A nanobody against a YchJ-like protein

The target was the YchJ-like middle NTF2-like domain-containing protein of a BD1-7 clade bacterium, possibly one domain of it: MTQSTDQIPCPCHSGQHYPACCGQYHNHSAIPQTAEALMRSRYSAYALGYQMPETCADYLLETSNTPSSERMSLIEYMKQHRWIGLVIIDTSAINADSENAMVEFCALSTPATSYNNQNTNQQLPNQQHERSQFIRRDGRWIYSNGEALKDISFERNALCWCGSGKKYKKCHAL

The starting binder was a 114-residue nanobody: QVQLQESGGGLVQAGGSLRLSCAASGSPLSKLAVGWYRQAPGKQREFVAISFLTAINYAGSVKGRFTISRDNAKNTVYLQMNSLEPEDTAVYYCNVPYTFQFYWGQGTQVTVSA

A model of the two together, with the target as the first chain:
Amino acid sequence: MTQSTDQIPCPCHSGQHYPACCGQYHNHSAIPQTAEALMRSRYSAYALGYQMPETCADYLLETSNTPSSERMSLIEYMKQHRWIGLVIIDTSAINADSENAMVEFCALSTPATSYNNQNTNQQLPNQQHERSQFIRRDGRWIYSNGEALKDISFERNALCWCGSGKKYKKCHAL
Amino acid sequence: QVQLQESGGGLVQAGGSLRLSCAASGSPLSKLAVGWYRQAPGKQREFVAISFLTAINYAGSVKGRFTISRDNAKNTVYLQMNSLEPEDTAVYYCNVPYTFQFYWGQGTQVTVSA
């Protein structure tokens, strides 16, 4: 990449750049070693799916129990969404040596049409707050299922969900 | 978990209209993407329309004839199908991604006769 690869922040808000974070999983040069790493990589695939629909859809299918017949639906889904924030709330209720793990997170999205158009510039993003289950299969973490949870109220003095490092009140609150 | 039930299918003559409904339980549809897909005999399932908040998109073959809409109070999404053609004959399914998994209704048959 002619722009420094260090200049593309990973969508998962790990604080790393994409090639060194989720990009290594998407191009299969490494595999996620924890359920959290898998979850972040799947979120990044959803967030990049409008740019790289084929690659991201294939990654999402291979890291879940989703049958390949869902590939077209997944691509259409990703085209309609812009994923703009991620907050990791809790990781695993079960210790790290188990074949099962849980990650609780809140992912933020907007419709693709309103992402590039500030027609509703006071509108809050859509939350997907969930507790997701992951299982280890043949040495690889796989997304199994999720439980939807109610929207959360972000504290004004907490870090913003967008990964900017700013307080919510100075970034996306209001 | 979300459960979906399609209705409104049936037999209609070419040029006619039908309105399909997709009623959901278990989660409000107002915050979810809802898609319509169809599968004709011997063909692969194909995209028809999708709605997410204010965004709506249609397959080229139905644009201008089909309209997706929502009634959030009834937790229901509709597909209004006008100017129906025999090529629109298919089982129609609604689809909701929920917790990053895809949920499908049982489908409703639409048959368009000449």

The site combined a helical face of the target, including M72 to Q80, with strand residues such as W83, F105, P111, N126 and Y143. The binder's framework residues Y37, F47 and W104 lay along the helical face, CDR2 gathered around target Q80 and P111, and CDR1 reached target N126 and D151. CDR3 spanned the helical face and the strands.

Numbering runs sequentially along each chain and follows no antibody scheme. All structures and outcomes were computed predictions, untested by experiment. Each mutant was compared with its parent, the best design up to that point.

1. Introducing L53Y and F100Y together gave a large decline in predicted binding, and neither was kept. In the parent, CDR2 residue L53 rested on target P111, while CDR3 residue F100 sat among target Y46, W83, F105, Q128 and Y143. The mutant could not be placed reliably. An added hydroxyl may have suited that largely aromatic pocket poorly, but neither substitution was tried alone.

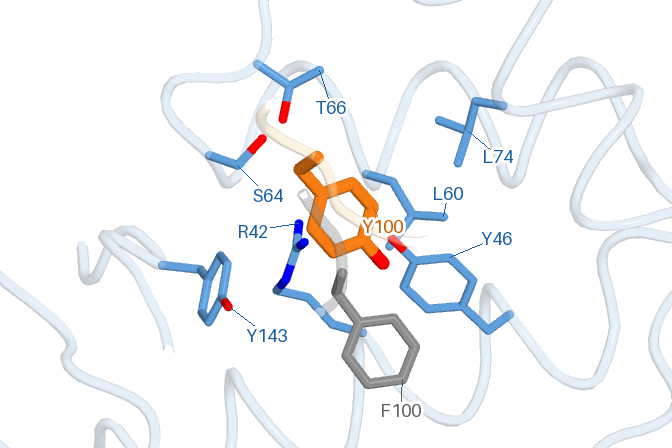
F100Y laid onto the parent's pose, with the old side chain gray, the new one orange, and target residues including Y46, L74 and Y143 blue. These views use one predicted model apiece and draw its polar contacts as dashes; only those that persist from model to model count as bonds in the text.

2. With T54D, the binder was predicted to bind the target more readily, and this mutant became the parent. Neither threonine nor aspartate made a lasting target contact at this CDR2 position, so the contacts did not explain the gain. The substitution put a negative charge near target P111 and T113.

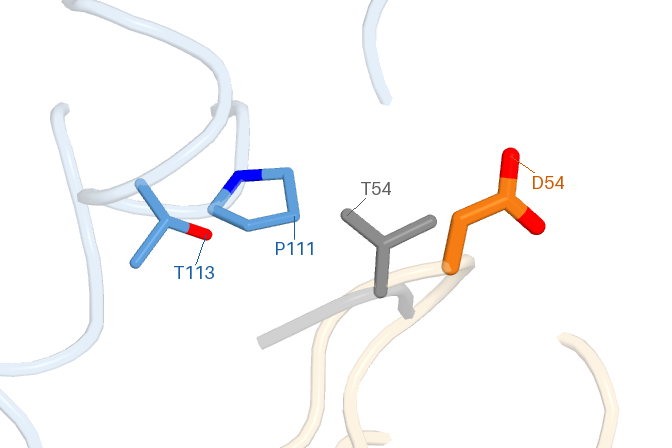
T54D with target P111 and T113.

3. What F52Y and F102W did together was sharply reduce predicted binding, so the parent stayed. F52 in CDR2 had lain against target H81, T110, P111 and N126, and F102 in CDR3 against target E70, S73, L74 and Y77. No dependable binding arrangement emerged for the mutant. Both substitutions added bulk and a polar group to an interface ring, and either could have disturbed the fit.

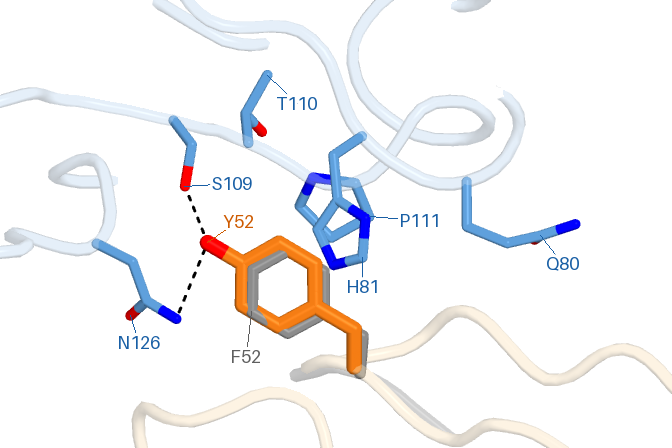
F52Y with target Q80, H81, S109, T110, P111 and N126.

4. Introducing F102H brought a steep decline in predicted binding, and it was dropped. The phenylalanine had covered target E70, S73, L74 and Y77, whereas the histidine mutant had no well-defined position on the target. A smaller, more polar ring was probably a poor partner for the nonpolar surfaces of target L74 and Y77.

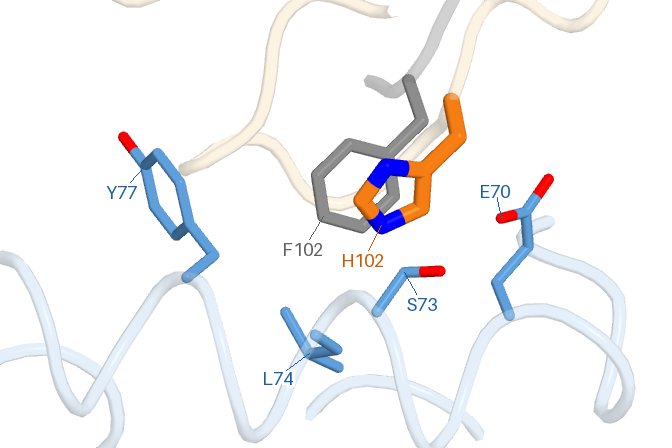
F102H laid onto the parent's pose, beside target E70, S73, L74 and Y77.

5. Carrying K31E, the binder was expected to bind far less readily, so lysine stayed. K31 in CDR1 had formed a salt bridge with target D151, and the mutant's placement was uncertain. Reversing the charge likely turned that attraction into repulsion between two carboxylates.

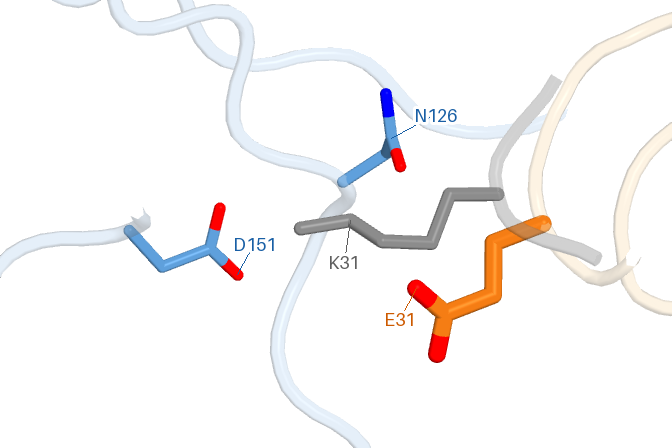
K31E laid onto the parent's pose, near target N126 and D151.

6. What A55S did was boost predicted binding, and it joined T54D in the parent. Alanine at this CDR2 position had touched target P111. Serine kept that contact, reached target T113 and hydrogen-bonded to target Q80, so its small hydroxyl plausibly supplied the gain. Elsewhere, binder K31 gained packing and a backbone hydrogen bond with target N126, and binder A33 met target Y77. Binder F52, N57 and F102 lost contact with target T110, Q80 and Y77, respectively.

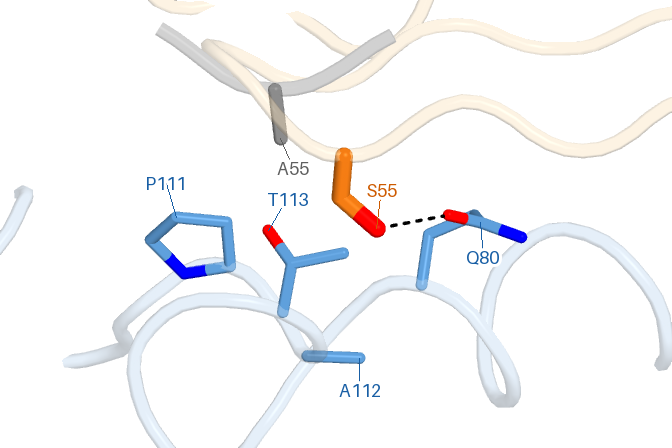
A55S with target Q80, P111, A112 and T113.

7. Introducing K31R produced a large decline in modelled binding, and the parent was retained. Arginine preserved the salt bridge to target D151 and a hydrogen bond to the backbone of target Q127. It also hydrogen-bonded to target N126, but lacked lysine's packing and backbone hydrogen bond there. Binder D54 lost a hydrogen bond it had by then formed with target T113, binder F100 left target E130, and binder F102 traded target T66 for Y77. The bulkier cation may have shifted the wider interface, though these changes did not clearly explain so large a loss.

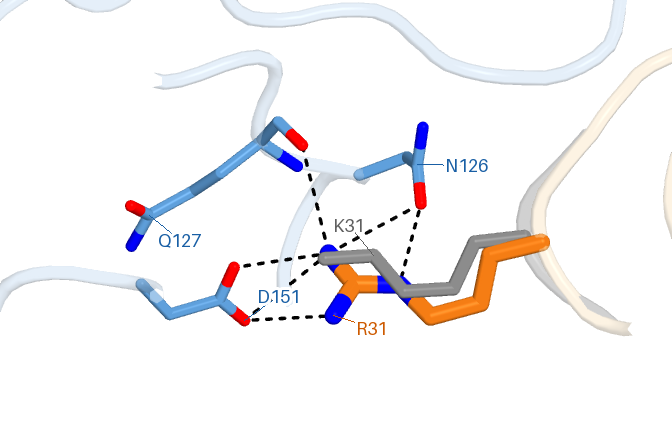
K31R with target N126, Q127 and D151.

8. With I56V, the binder was predicted to bind about as before, and the substitution was not kept. Both side chains at this CDR2 position only grazed target Q80, so removing a methyl group presumably cost little.

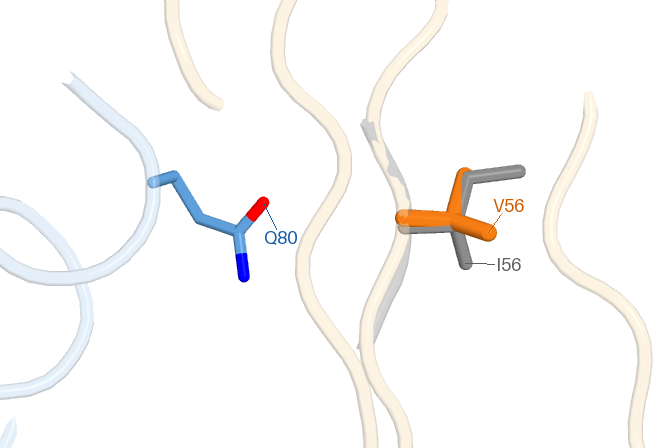
I56V beside target Q80.

9. The effect of F52I was to reduce predicted binding greatly, and phenylalanine stayed. In this parent its ring nestled among target Q80, H81, P111 and N126, while the mutant yielded no trustworthy complex. Isoleucine is also hydrophobic, which suggested that the site needed the reach and flat face of a ring, a shape well suited to lying against proline and histidine.

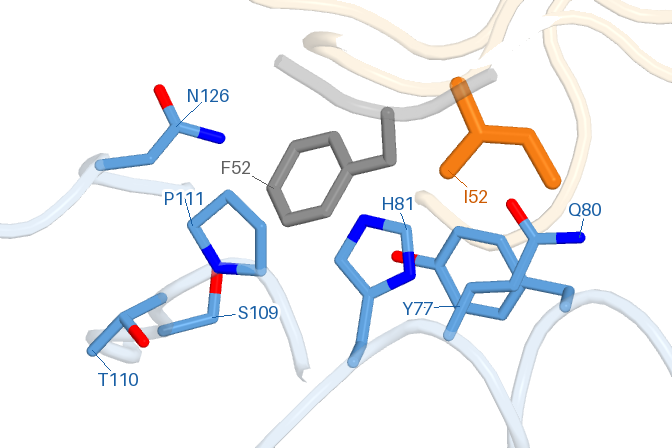
F52I among target residues including Q80, H81, P111 and N126.

10. Introducing L53W gave no real shift in predicted binding, so leucine was retained. Tryptophan kept the contact with target P111 and extended to target N126, and binder Q101 gained a hydrogen bond to the backbone of target S144. Meanwhile, binder K31 lost its packing against target N126 and binder F102 left target T66. The position had room for a large ring, but gains and losses apparently cancelled.

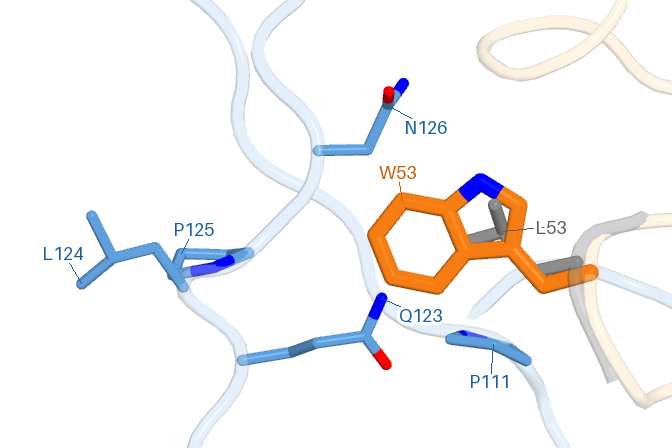
L53W with target P111, Q123, L124, P125 and N126.

11. Carrying F52A, the binder was computed to bind far less readily, and the mutant was discarded. It could not be positioned with any certainty. A methyl group probably left empty the space the ring had filled between target Q80, H81, P111 and N126, consistent with the result for isoleucine.

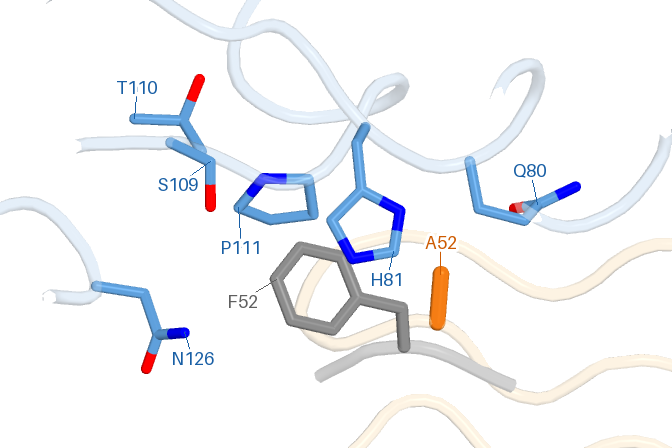
F52A laid onto the parent's pose, with target residues including Q80, H81, P111 and N126.

12. What K31R and P97F did together was boost predicted binding, and both passed into the parent. R31 made a salt bridge with target D151 and a hydrogen bond with target N126. In CDR3, P97 had touched only target Y77, whereas F97 lay against both Y77 and Y46. Binder Y37 also gained a hydrogen bond to target S73, and binder F102 lost target T66. K31R alone had done much worse on the same parent, so the gain pointed to P97F, probably through fuller aromatic packing. P97F was never tried with lysine at position 31.

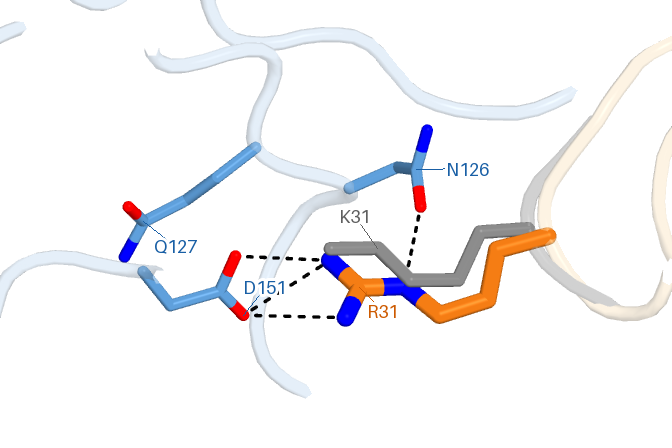
K31R in the double mutant, with target N126, Q127 and D151.

13. Introducing S55G brought little shift in computed binding, and serine stayed. Glycine gave up the hydrogen bond to target Q80 and only brushed target P111 and T113. Binder F52 regained target T110, while binder Y37 lost its hydrogen bond to target S73, and binder F47 and I50 lost target M72 and E76, respectively. The contacts did not explain the unchanged outcome, which suggested that the serine hydroxyl was dispensable in this parent.

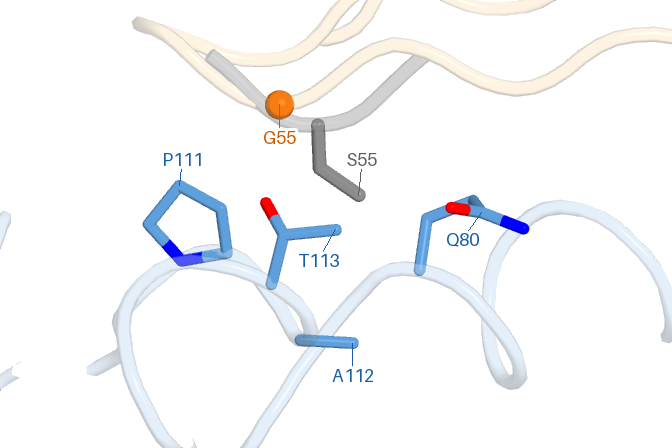
S55G with target Q80, P111, A112 and T113.

14. With L29I, the binder was expected to bind much as before, and the parent was unchanged. Neither isomer at this CDR1 position held a persistent contact with the target, which likely accounted for the tolerance. Binder Y37 lost contact with target M72 at no evident cost.

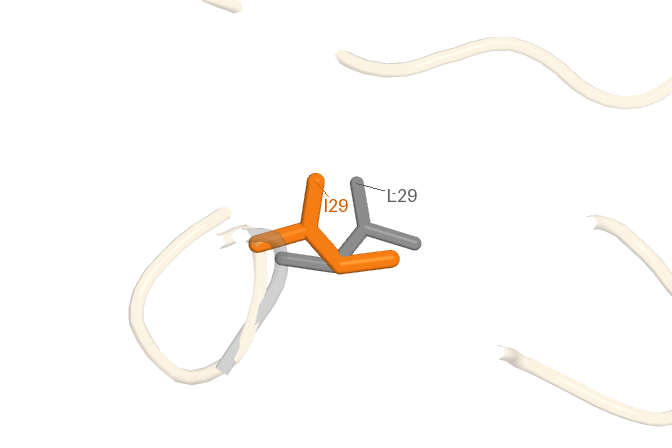
L29I, with no target residue close enough to be drawn.

15. The joint effect of Y98D and F102Y was to reduce predicted binding severely, and neither was kept. In CDR3, Y98 had leaned on target A148, and F102 on target E70, S73, L74 and Y77. No reliable complex was obtained for the mutant. Aspartate replaced a ring with a charge beside a nonpolar residue, and tyrosine added a hydroxyl against the helical face. Either or both could have been responsible.

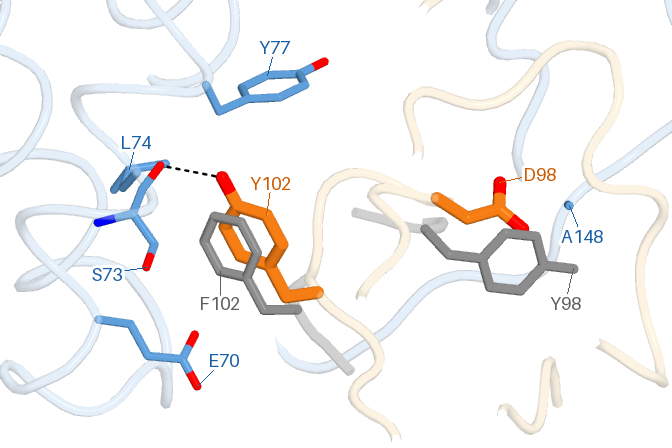
F102Y and Y98D with target E70, S73, L74, Y77 and A148.

The best design was mutant 12, which carried K31R, T54D, A55S and P97F: QVQLQESGGGLVQAGGSLRLSCAASGSPLSRLAVGWYRQAPGKQREFVAISFLDSINYAGSVKGRFTISRDNAKNTVYLQMNSLEPEDTAVYYCNVFYTFQFYWGQGTQVTVSA

It was predicted to bind far better than the starting nanobody, and its interface was modelled with confidence.

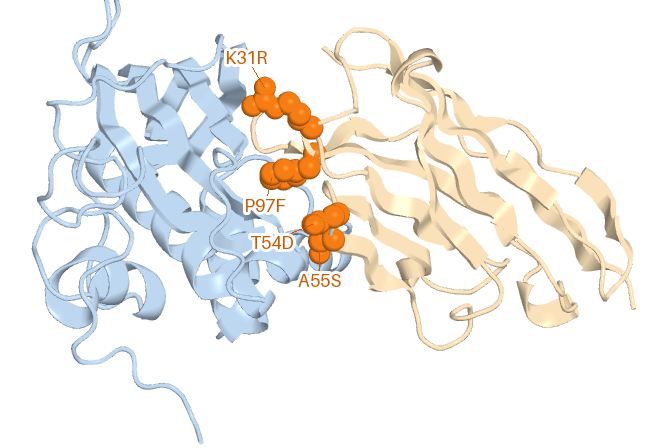
The whole final complex, with the target pale blue, the binder pale orange, and the side chains from K31R, T54D, A55S and P97F as orange spheres.

Overall, the predictions favored an interface built on phenylalanines. Binder F52 fitted between target H81 and P111, F97 bridged target Y46 and Y77, F100 occupied the pocket around target W83, F105 and Y143, and F102 covered the helical face. Single substitutions supported keeping F52 and F102, while the case for F100 rested on its contacts and a double mutant. Framework residues Y37, F47 and W104 also met the target but were never varied.

Around those rings, the predictions favored a positive charge at binder position 31 facing target D151, with arginine succeeding only alongside F97. They also favored aspartate at 54, which hydrogen-bonded to target T113 and S114 in the final model, and serine or glycine at 55. Binder positions 29, 53 and 56 each tolerated a hydrophobic replacement without gain. The changes to avoid, on these predictions, were a negative charge at 31, loss of the ring at 52 and histidine at 102. Tyrosine at 52, 100 or 102, tryptophan at 102 and aspartate at 98 remained suspect, having appeared only in double mutants with much weaker predicted binding.